# Substitutions in a nanobody designed against an acyl carrier protein

Target, an acyl carrier protein from Acidimicrobiia: MKTLTNEAANAIVVEAICAVAPDTANELAGIGLDQDVFQALELDSMDHVNVITRIWEETGIEIAERDYGRLRTLDSLTTFLISAMGSGSERPKSV

Starting nanobody, numbered sequentially along the chain: EVQLVESGGGLVQAGGSLRLSCVASGITSGRLYMAWYRQPPGNERDWVATIIGDIIKYADSVKGRFTVSRDNAKNTLYLQMNSLEPEDTATYYCWDMVYRIWGQGTLVTVSS

Predicted complex (target, then binder):
Amino acid sequence: MKTLTNEAANAIVVEAICAVAPDTANELAGIGLDQDVFQALELDSMDHVNVITRIWEETGIEIAERDYGRLRTLDSLTTFLISAMGSGSERPKSV
Amino acid sequence: EVQLVESGGGLVQAGGSLRLSCVASGITSGRLYMAWYRQPPGNERDWVATIIGDIIKYADSVKGRFTVSRDNAKNTLYLQMNSLEPEDTATYYCWDMVYRIWGQGTLVTVSS
Repeated sequence: MKTLTNEAANAIVVEAICAVAPDTANELAGIGLDQDVFQALELDSMDHVNVITRIWEETGIEIAERDYGRLRTLDSLTTFLISAMGSGSERPKSV
Repeated sequence: EVQLVESGGGLVQAGGSLRLSCVASGITSGRLYMAWYRQPPGNERDWVATIIGDIIKYADSVKGRFTVSRDNAKNTLYLQMNSLEPEDTATYYCWDMVYRIWGQGTLVTVSS
């Protein structure tokens, strides 16, 4: 697959979060796309790393540690994955 | 396109039962991350029940009266509502966590 749809990217992100924090995932409906989802679900930095690791395992897309701080919303993670998959080997540019 | 369509709502007397359906179209089989919400007239949407993989959770106000089930082959989520009370009157929505989409809702009116 050369491109990733917004829906498929959302699926990857949500499934990773649900795998790390299955007891809190029902709260996702009340969390805005631009809201810090890790803070809202009370997930710590280890949980954040675990989510990123699961995304890497599923997609092969490496997320550099310097980008962790700005990849904390559903929208940012989804956009990052779409850009990374749509560009082939190119990394998404920082905003 | 991905769509959720709720059905099964209607008018029912207190103490009665209804079964709601949420059919997901345009989604591959095996949907496991969905929820039911309801919006009473003039109020905000309230969480009712969630299915996450093998885990099913209910709001305290419906526990013991409502049952969630699914048919993955038909991409359909069900809400069996028993012992209905006037306070259960609301528009019921299904929500897909993965695609972050809502259905259009189905109205349930429970008369006393």

All structures and binding changes here are computed predictions, not measurements.

## CDR3

The first step is Arg100→Lys in the binder's CDR3, and the predicted call is weaker binding than the starting design. Both side chains are positive, and neither design settles into a reliable pose, so contacts cannot explain the difference. The starting design remains the parent, the best so far, on which the next step builds.

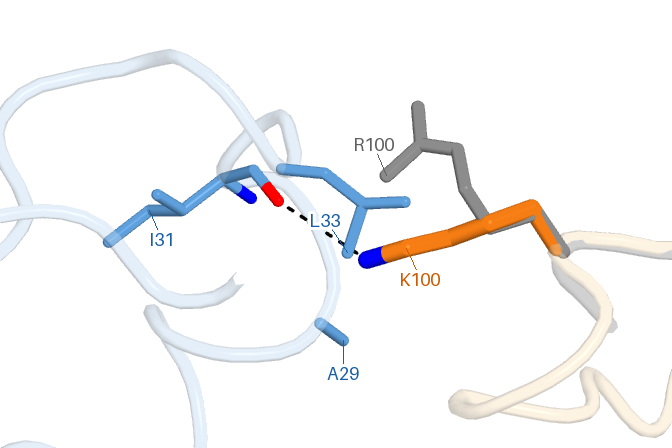
Arg100→Lys near target Ala29, Ile31 and Leu33, with the old binder laid onto the new pose (old side chain gray, new orange, target residues blue). Dashes in these pictures mark polar contacts in a single prediction; the text goes by what most predictions agree on, which may be fewer bonds.

In terms of binding the target, Tyr99→Arg is predicted to make the binder far superior to the parent. A credible pose appears, with Arg99 resting against target Glu7. A positive side chain plausibly suits this acidic spot, although no salt bridge is modelled. This variant becomes the parent.

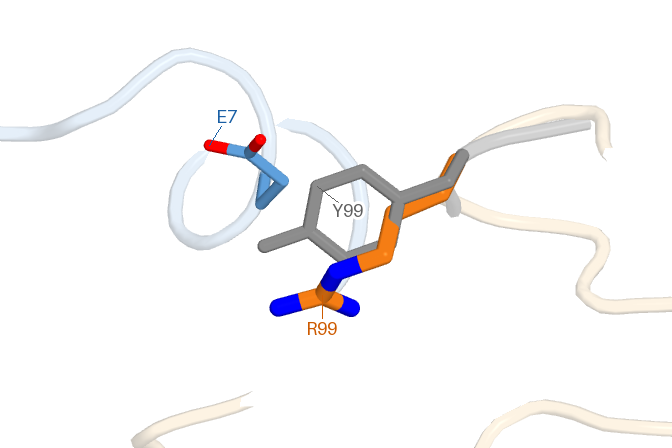
Tyr99→Arg beside target Glu7, with the old binder laid onto the new pose.

## CDR2 and the neighbouring loops

For this binder, Tyr33→Trp/Thr50→Ser/Ile55→Gln is expected to hinder binding severely. In the parent, Tyr33 of CDR1 lies against target Ala11 and Glu15 and hydrogen-bonds to the latter, while CDR2's Thr50 and Ile55 meet target Ala25 and Cys18. The variant has no dependable pose, and this step cannot apportion the blame.

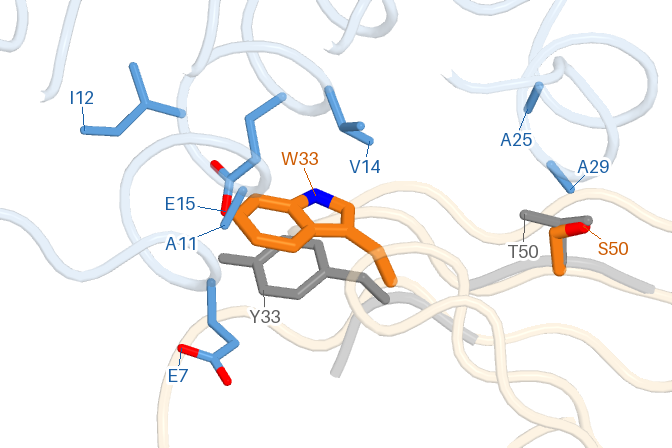
Tyr33→Trp and Thr50→Ser laid onto the parent's pose, near target Ala11, Glu15 and Ala25.

Introduced into the parent, Thr50→Leu/Ile55→Val/Lys57→Tyr produces a large predicted loss in binding. The pose again becomes uncertain. The parent's Lys57 touches target Pro22 and Ala25 and forms a salt bridge with Asp23, which neutral tyrosine cannot do. That may contribute, as may the altered bulk at the other two CDR2 positions.

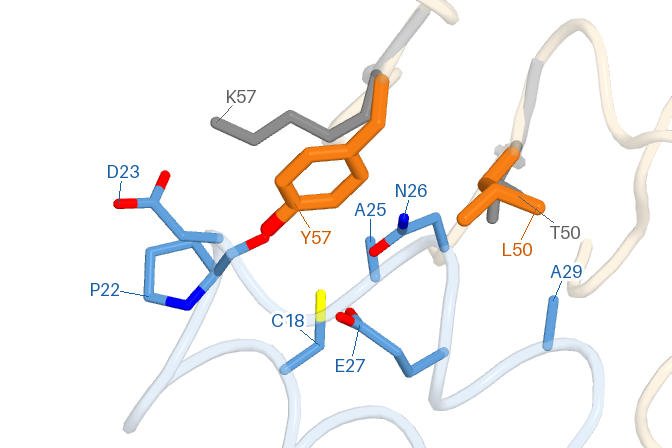
Lys57→Tyr and Thr50→Leu laid onto the parent's pose, near target Pro22, Asp23 and Ala25.

For Thr50→Ser alone, the computed call is much weaker binding. Serine gives up the contact with target Ala25 and only grazes Asn26. Binder Tyr37 and Trp95 gain contacts around target Ala29, but Ile52 leaves target Val14 and Leu28, and Ile55 leaves Cys18. Threonine's extra methyl group seems to help seat CDR2, so Thr50 stays.

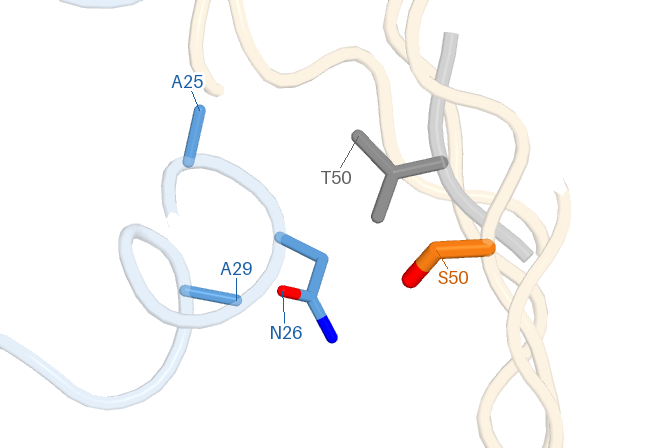
Thr50→Ser with target Ala25, Asn26 and Ala29.

As for binding the target, Lys57→Asn/Met97→Tyr is predicted to leave the binder inferior to the parent. In CDR3, Met97 meets only target Ala29, whereas Tyr97 also covers Val14 and Leu28 and hydrogen-bonds to the Ala25 backbone. Asn57, however, loses the salt bridge to target Asp23 and merely brushes Pro22. Binder Trp95 also loses its hydrogen bond to the target's Ala29 backbone. These losses may outweigh the ring's wider reach.

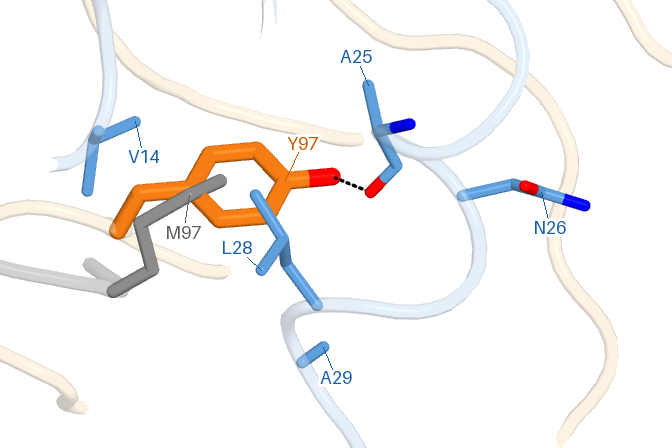
Met97→Tyr with target Val14, Ala25, Leu28 and Ala29.

## CDR1 and the target's Glu7–Glu15 helix

For this binder, Arg31→Tyr/Lys57→Met is computed to hinder binding greatly. No convincing pose remains. In the parent, Arg31 of CDR1 pairs with target Glu15 and Lys57 with target Asp23. Removing both positive charges against an acidic surface is a likely cause.

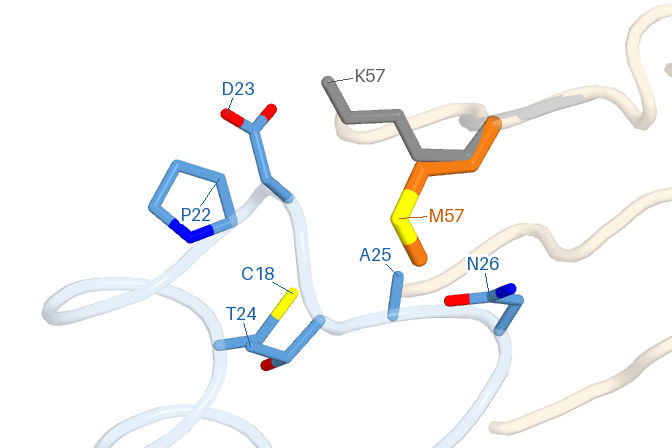
Lys57→Met laid onto the parent's pose, near target Pro22, Asp23 and Ala25.

Placed in the parent, Tyr33→Val/Met97→Phe produces a predicted loss in binding. Val33 touches target Ala11 and Val14 but cannot keep tyrosine's hydrogen bond to Glu15. Phe97 adds target Leu28 to the Ala29 contact, and binder Arg31 gains a salt bridge to target Glu58. Meanwhile binder Trp95 and Val98 lose hydrogen bonds to target Ala29 and Asn10, so the new packing may come at too great a polar cost.

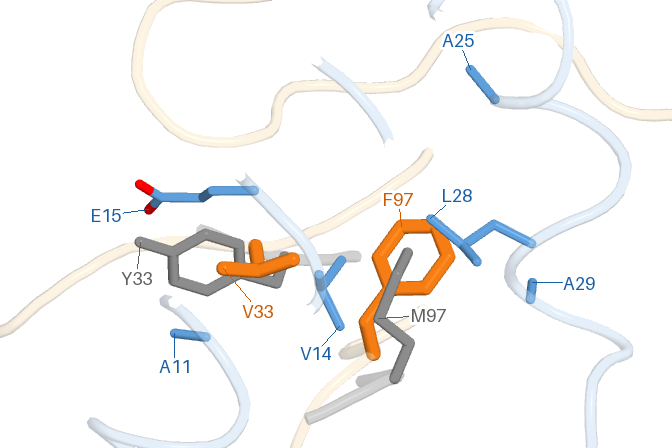
Tyr33→Val and Met97→Phe with target Ala11, Val14, Glu15, Leu28 and Ala29.

The predicted call on Tyr33→Gln/Ala35→Met/Arg100→Leu is sharply weakened binding. The variant cannot be placed reliably. The parent's Arg100 hydrogen-bonds to the backbone of target Ile31 and lies against target Leu33, and a leucine side chain cannot supply that bond. Binder Ala35 only skims target Ala29, but methionine might be crowded there. None of the three effects is isolated.

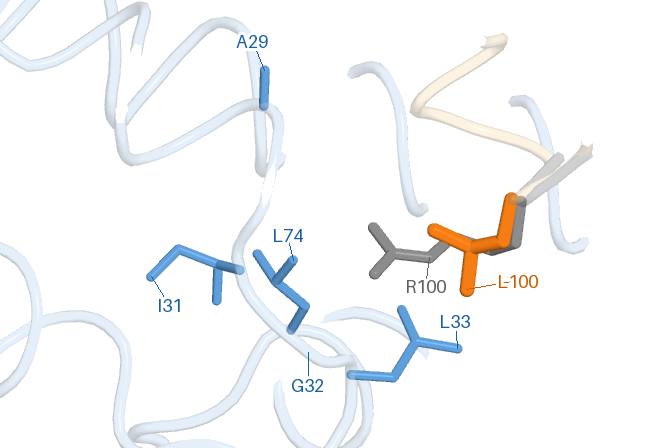
Arg100→Leu laid onto the parent's pose, near target Ile31, Gly32 and Leu33.

In terms of binding, Arg99→Gly is expected to make the binder far inferior to the parent. The side chain that met target Glu7 is gone, and so is any trustworthy pose. Glycine may loosen CDR3, but since tyrosine also fares poorly here, arginine's charge and reach offer the simpler explanation.

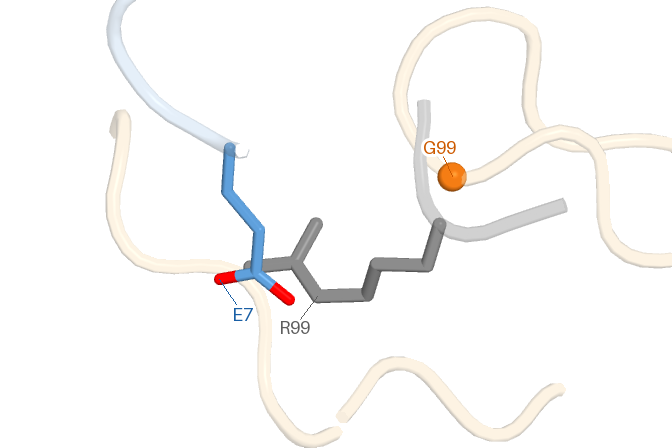
Arg99→Gly beside target Glu7.

For this binder, Tyr33→Phe/Ile55→Trp/Arg100→Lys is predicted to hinder binding heavily. The pose is unresolved. Phenylalanine lacks the hydroxyl that bonds to target Glu15, tryptophan brings much more bulk to target Cys18, and lysine may not reproduce arginine's bond to the target's Ile31 backbone. Any of these could matter, and the parent is still the Tyr99→Arg design.

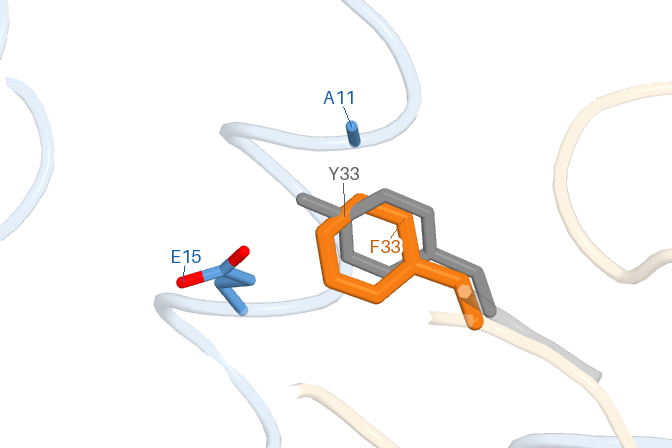
Tyr33→Phe laid onto the parent's pose, near target Ala11 and Glu15.

Introduced into the parent, Tyr33→Asn/Lys57→Asn/Met97→Tyr produces a computed gain in binding. Asn33 keeps both packing and a hydrogen bond with target Glu15. Asn57 trades the salt bridge for a hydrogen bond to the target's Pro22 backbone. Tyr97 covers target Leu28 and Ala29 and bonds to the Ala25 backbone, while framework Tyr37 bonds to the backbone of target Asn26.

This variant differs from the earlier Lys57→Asn/Met97→Tyr design only at position 33, so Asn33 makes the difference in this background. Perhaps the smaller residue leaves room for Tyr97 while still satisfying Glu15. All three substitutions are carried forward.

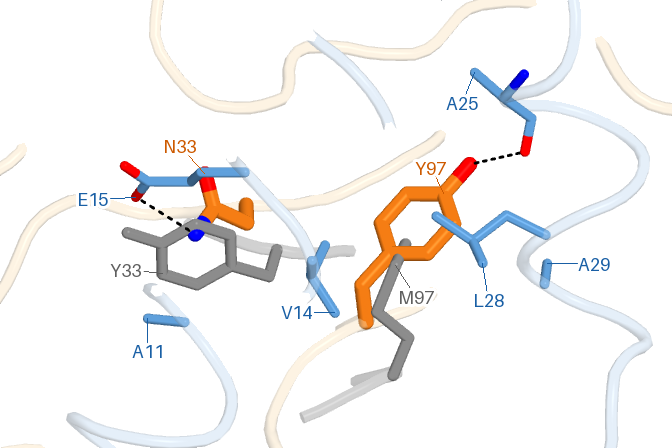
Met97→Tyr and Tyr33→Asn with target Val14, Glu15, Ala25, Leu28 and Ala29.

## The target's Pro22–Leu33 stretch and adjoining helix

For Arg31→Trp/Ile55→Trp/Arg100→Leu, the modelled call is weaker binding than the new parent. The binder adopts a different pose. Trp31 loses the salt bridge to target Glu15 and only grazes Glu7, and Trp55 moves from target Cys18 and Pro22 to Glu15 and Glu58. Leu100 abandons target Ile31 and Leu33 for Val14, Leu28 and Ala29. The added hydrophobic bulk apparently does not repay the lost polar contacts.

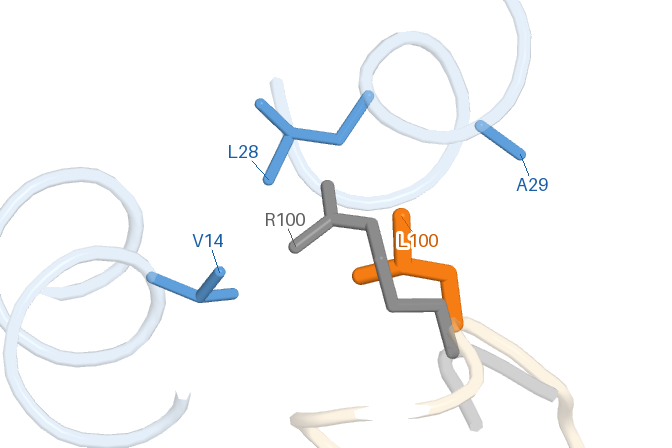
Arg100→Leu with target Val14, Leu28 and Ala29, the old binder laid onto the new pose.

With respect to binding the target, Ile55→Thr/Asn57→Arg is predicted to make the binder superior to the parent. Thr55, branched like isoleucine but smaller, keeps the contacts with target Cys18 and Pro22. Arg57 lies along Pro22 and replaces asparagine's backbone hydrogen bond with a salt bridge to target Asp23. The restored charge pair is a plausible reason, though neither substitution is tested alone. Both enter the parent.

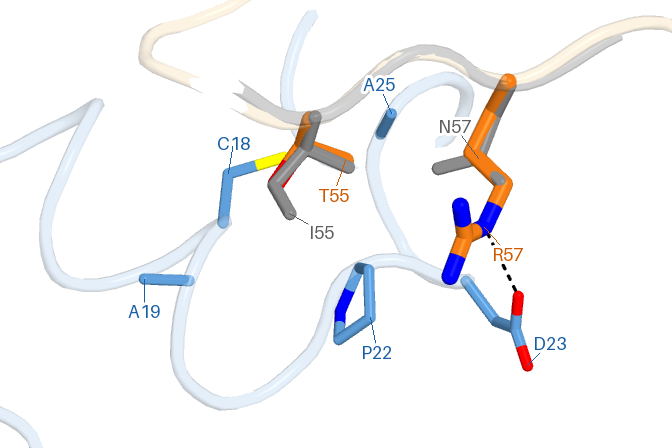
Ile55→Thr and Asn57→Arg with target Cys18, Pro22 and Asp23.

For this binder, Gly53→Ala/Arg57→Ser/Arg99→Tyr is expected to hinder binding markedly. CDR2's Ala53 presses on target Glu15, which glycine hardly reaches. Ser57 loses the bridge to target Asp23, and binder Val98 slips off target Asn10. Tyr99 still touches target Glu7, which suggests that contact alone is not enough there and that the two lost charges matter.

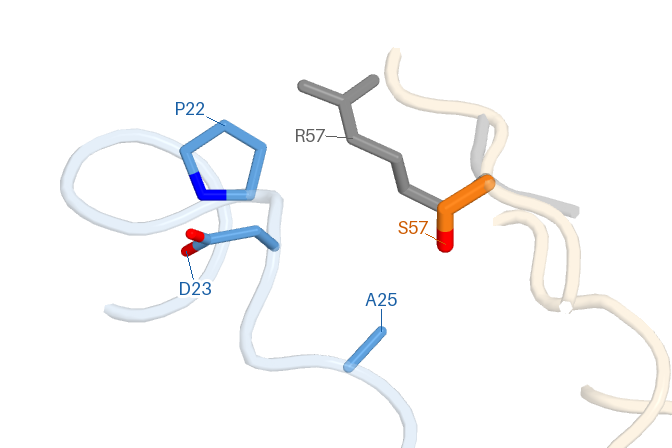
Arg57→Ser with target Pro22, Asp23 and Ala25.

Applied to the parent, Tyr97→Phe/Val98→Leu/Arg100→Lys produces a large predicted loss in binding. These conservative-looking CDR3 changes leave no reliable pose. Phenylalanine cannot hydrogen-bond to the target's Ala25 backbone, leucine may fit poorly where Val98 nestles against target Glu7, Asn10 and Ala11, and lysine puts the bond to target Ile31 at risk. Their separate costs are unknown.

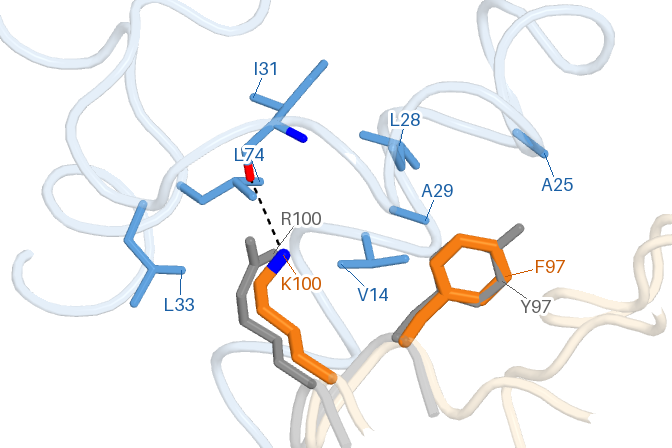
Tyr97→Phe and Arg100→Lys near target Ala25, Leu28, Ala29, Ile31 and Leu33.

The computed call on Arg31→Gln/Arg57→Ile is much weaker binding. Gln31 reduces the salt bridge with target Glu15 to a hydrogen bond, and Ile57 leaves target Pro22 and Asp23 for Asn26. Binder Val98 gains a backbone hydrogen bond to target Asn10, which seems a poor exchange for two charge pairs.

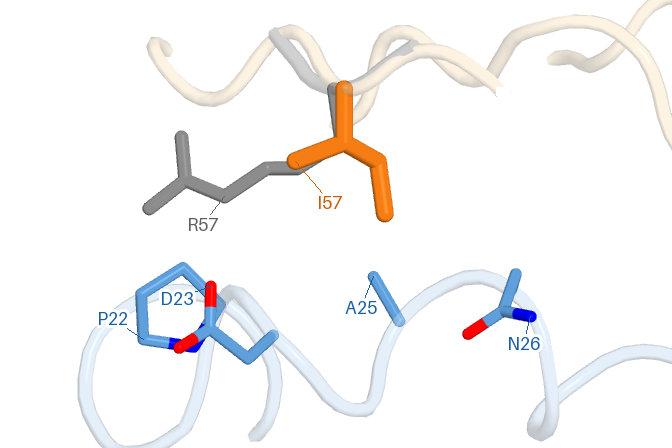
Arg57→Ile with target Pro22, Asp23 and Asn26.

In terms of binding the target, Tyr97→Ile is predicted to make the binder inferior to the parent. Isoleucine keeps the contact with target Ala29 but loses Leu28 and the hydrogen bond to the Ala25 backbone. Binder Ile52 moves onto Leu28, and Trp95 swaps packing on Ala29 for a bond to its backbone. Tyrosine's ring and hydroxyl appear more useful in this background, and Tyr97 is retained.

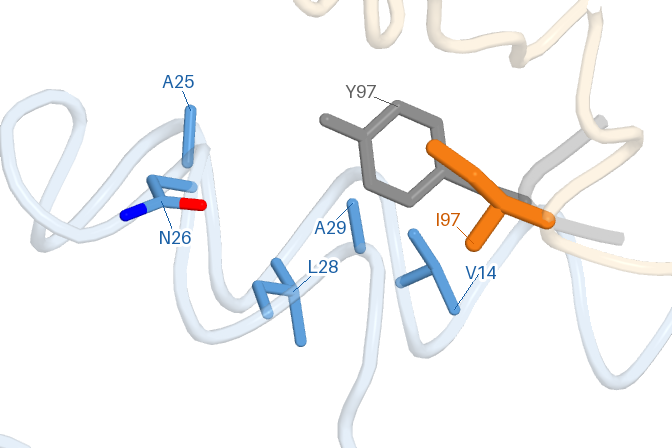
Tyr97→Ile with target Ala25, Leu28 and Ala29.

## The whole interface

The best design carries Tyr33→Asn/Ile55→Thr/Lys57→Arg/Met97→Tyr/Tyr99→Arg. It is predicted to bind far better than the starting nanobody, with a confidently modelled interface.

Final sequence: EVQLVESGGGLVQAGGSLRLSCVASGITSGRLNMAWYRQPPGNERDWVATIIGDTIRYADSVKGRFTVSRDNAKNTLYLQMNSLEPEDTATYYCWDYVRRIWGQGTLVTVSS

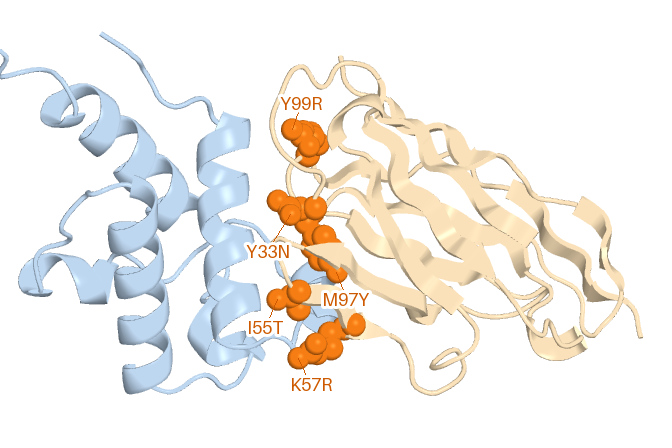
The final complex, with the target pale blue, the binder pale orange and the side chains that differ from the start as orange spheres.

The predictions favor positive side chains facing the target's acidic residues: binder Arg99 at Glu7, Arg31 at Glu15 and Arg57 at Asp23. Arg99 has the clearest support, since it is tested alone. Alongside Tyr97, they also favor a small polar Asn33 that bonds to target Glu15.

The target's nonpolar surface appears to suit compact, branched side chains: binder Thr50 on Ala25, Ile52 on Val14 and Cys18, Thr55 on Cys18 and Pro22, and Val98 by Asn10 and Ala11. Aromatic residues gather at target Asn26, Leu28 and Ala29, where binder Tyr97 joins Trp95 and framework Tyr37 and Trp47. Exposed target backbone takes hydrogen bonds from Tyr97 at Ala25 and Arg100 at Ile31.

The predictions argue against trimming Thr50 to serine, replacing Arg99 with glycine or tyrosine, putting isoleucine in place of the final Tyr97, and removing two positive charges at once. Every variant with tryptophan at position 55, or with lysine or leucine at 100, also fares worse, although mostly in combinations that leave the individual cause uncertain.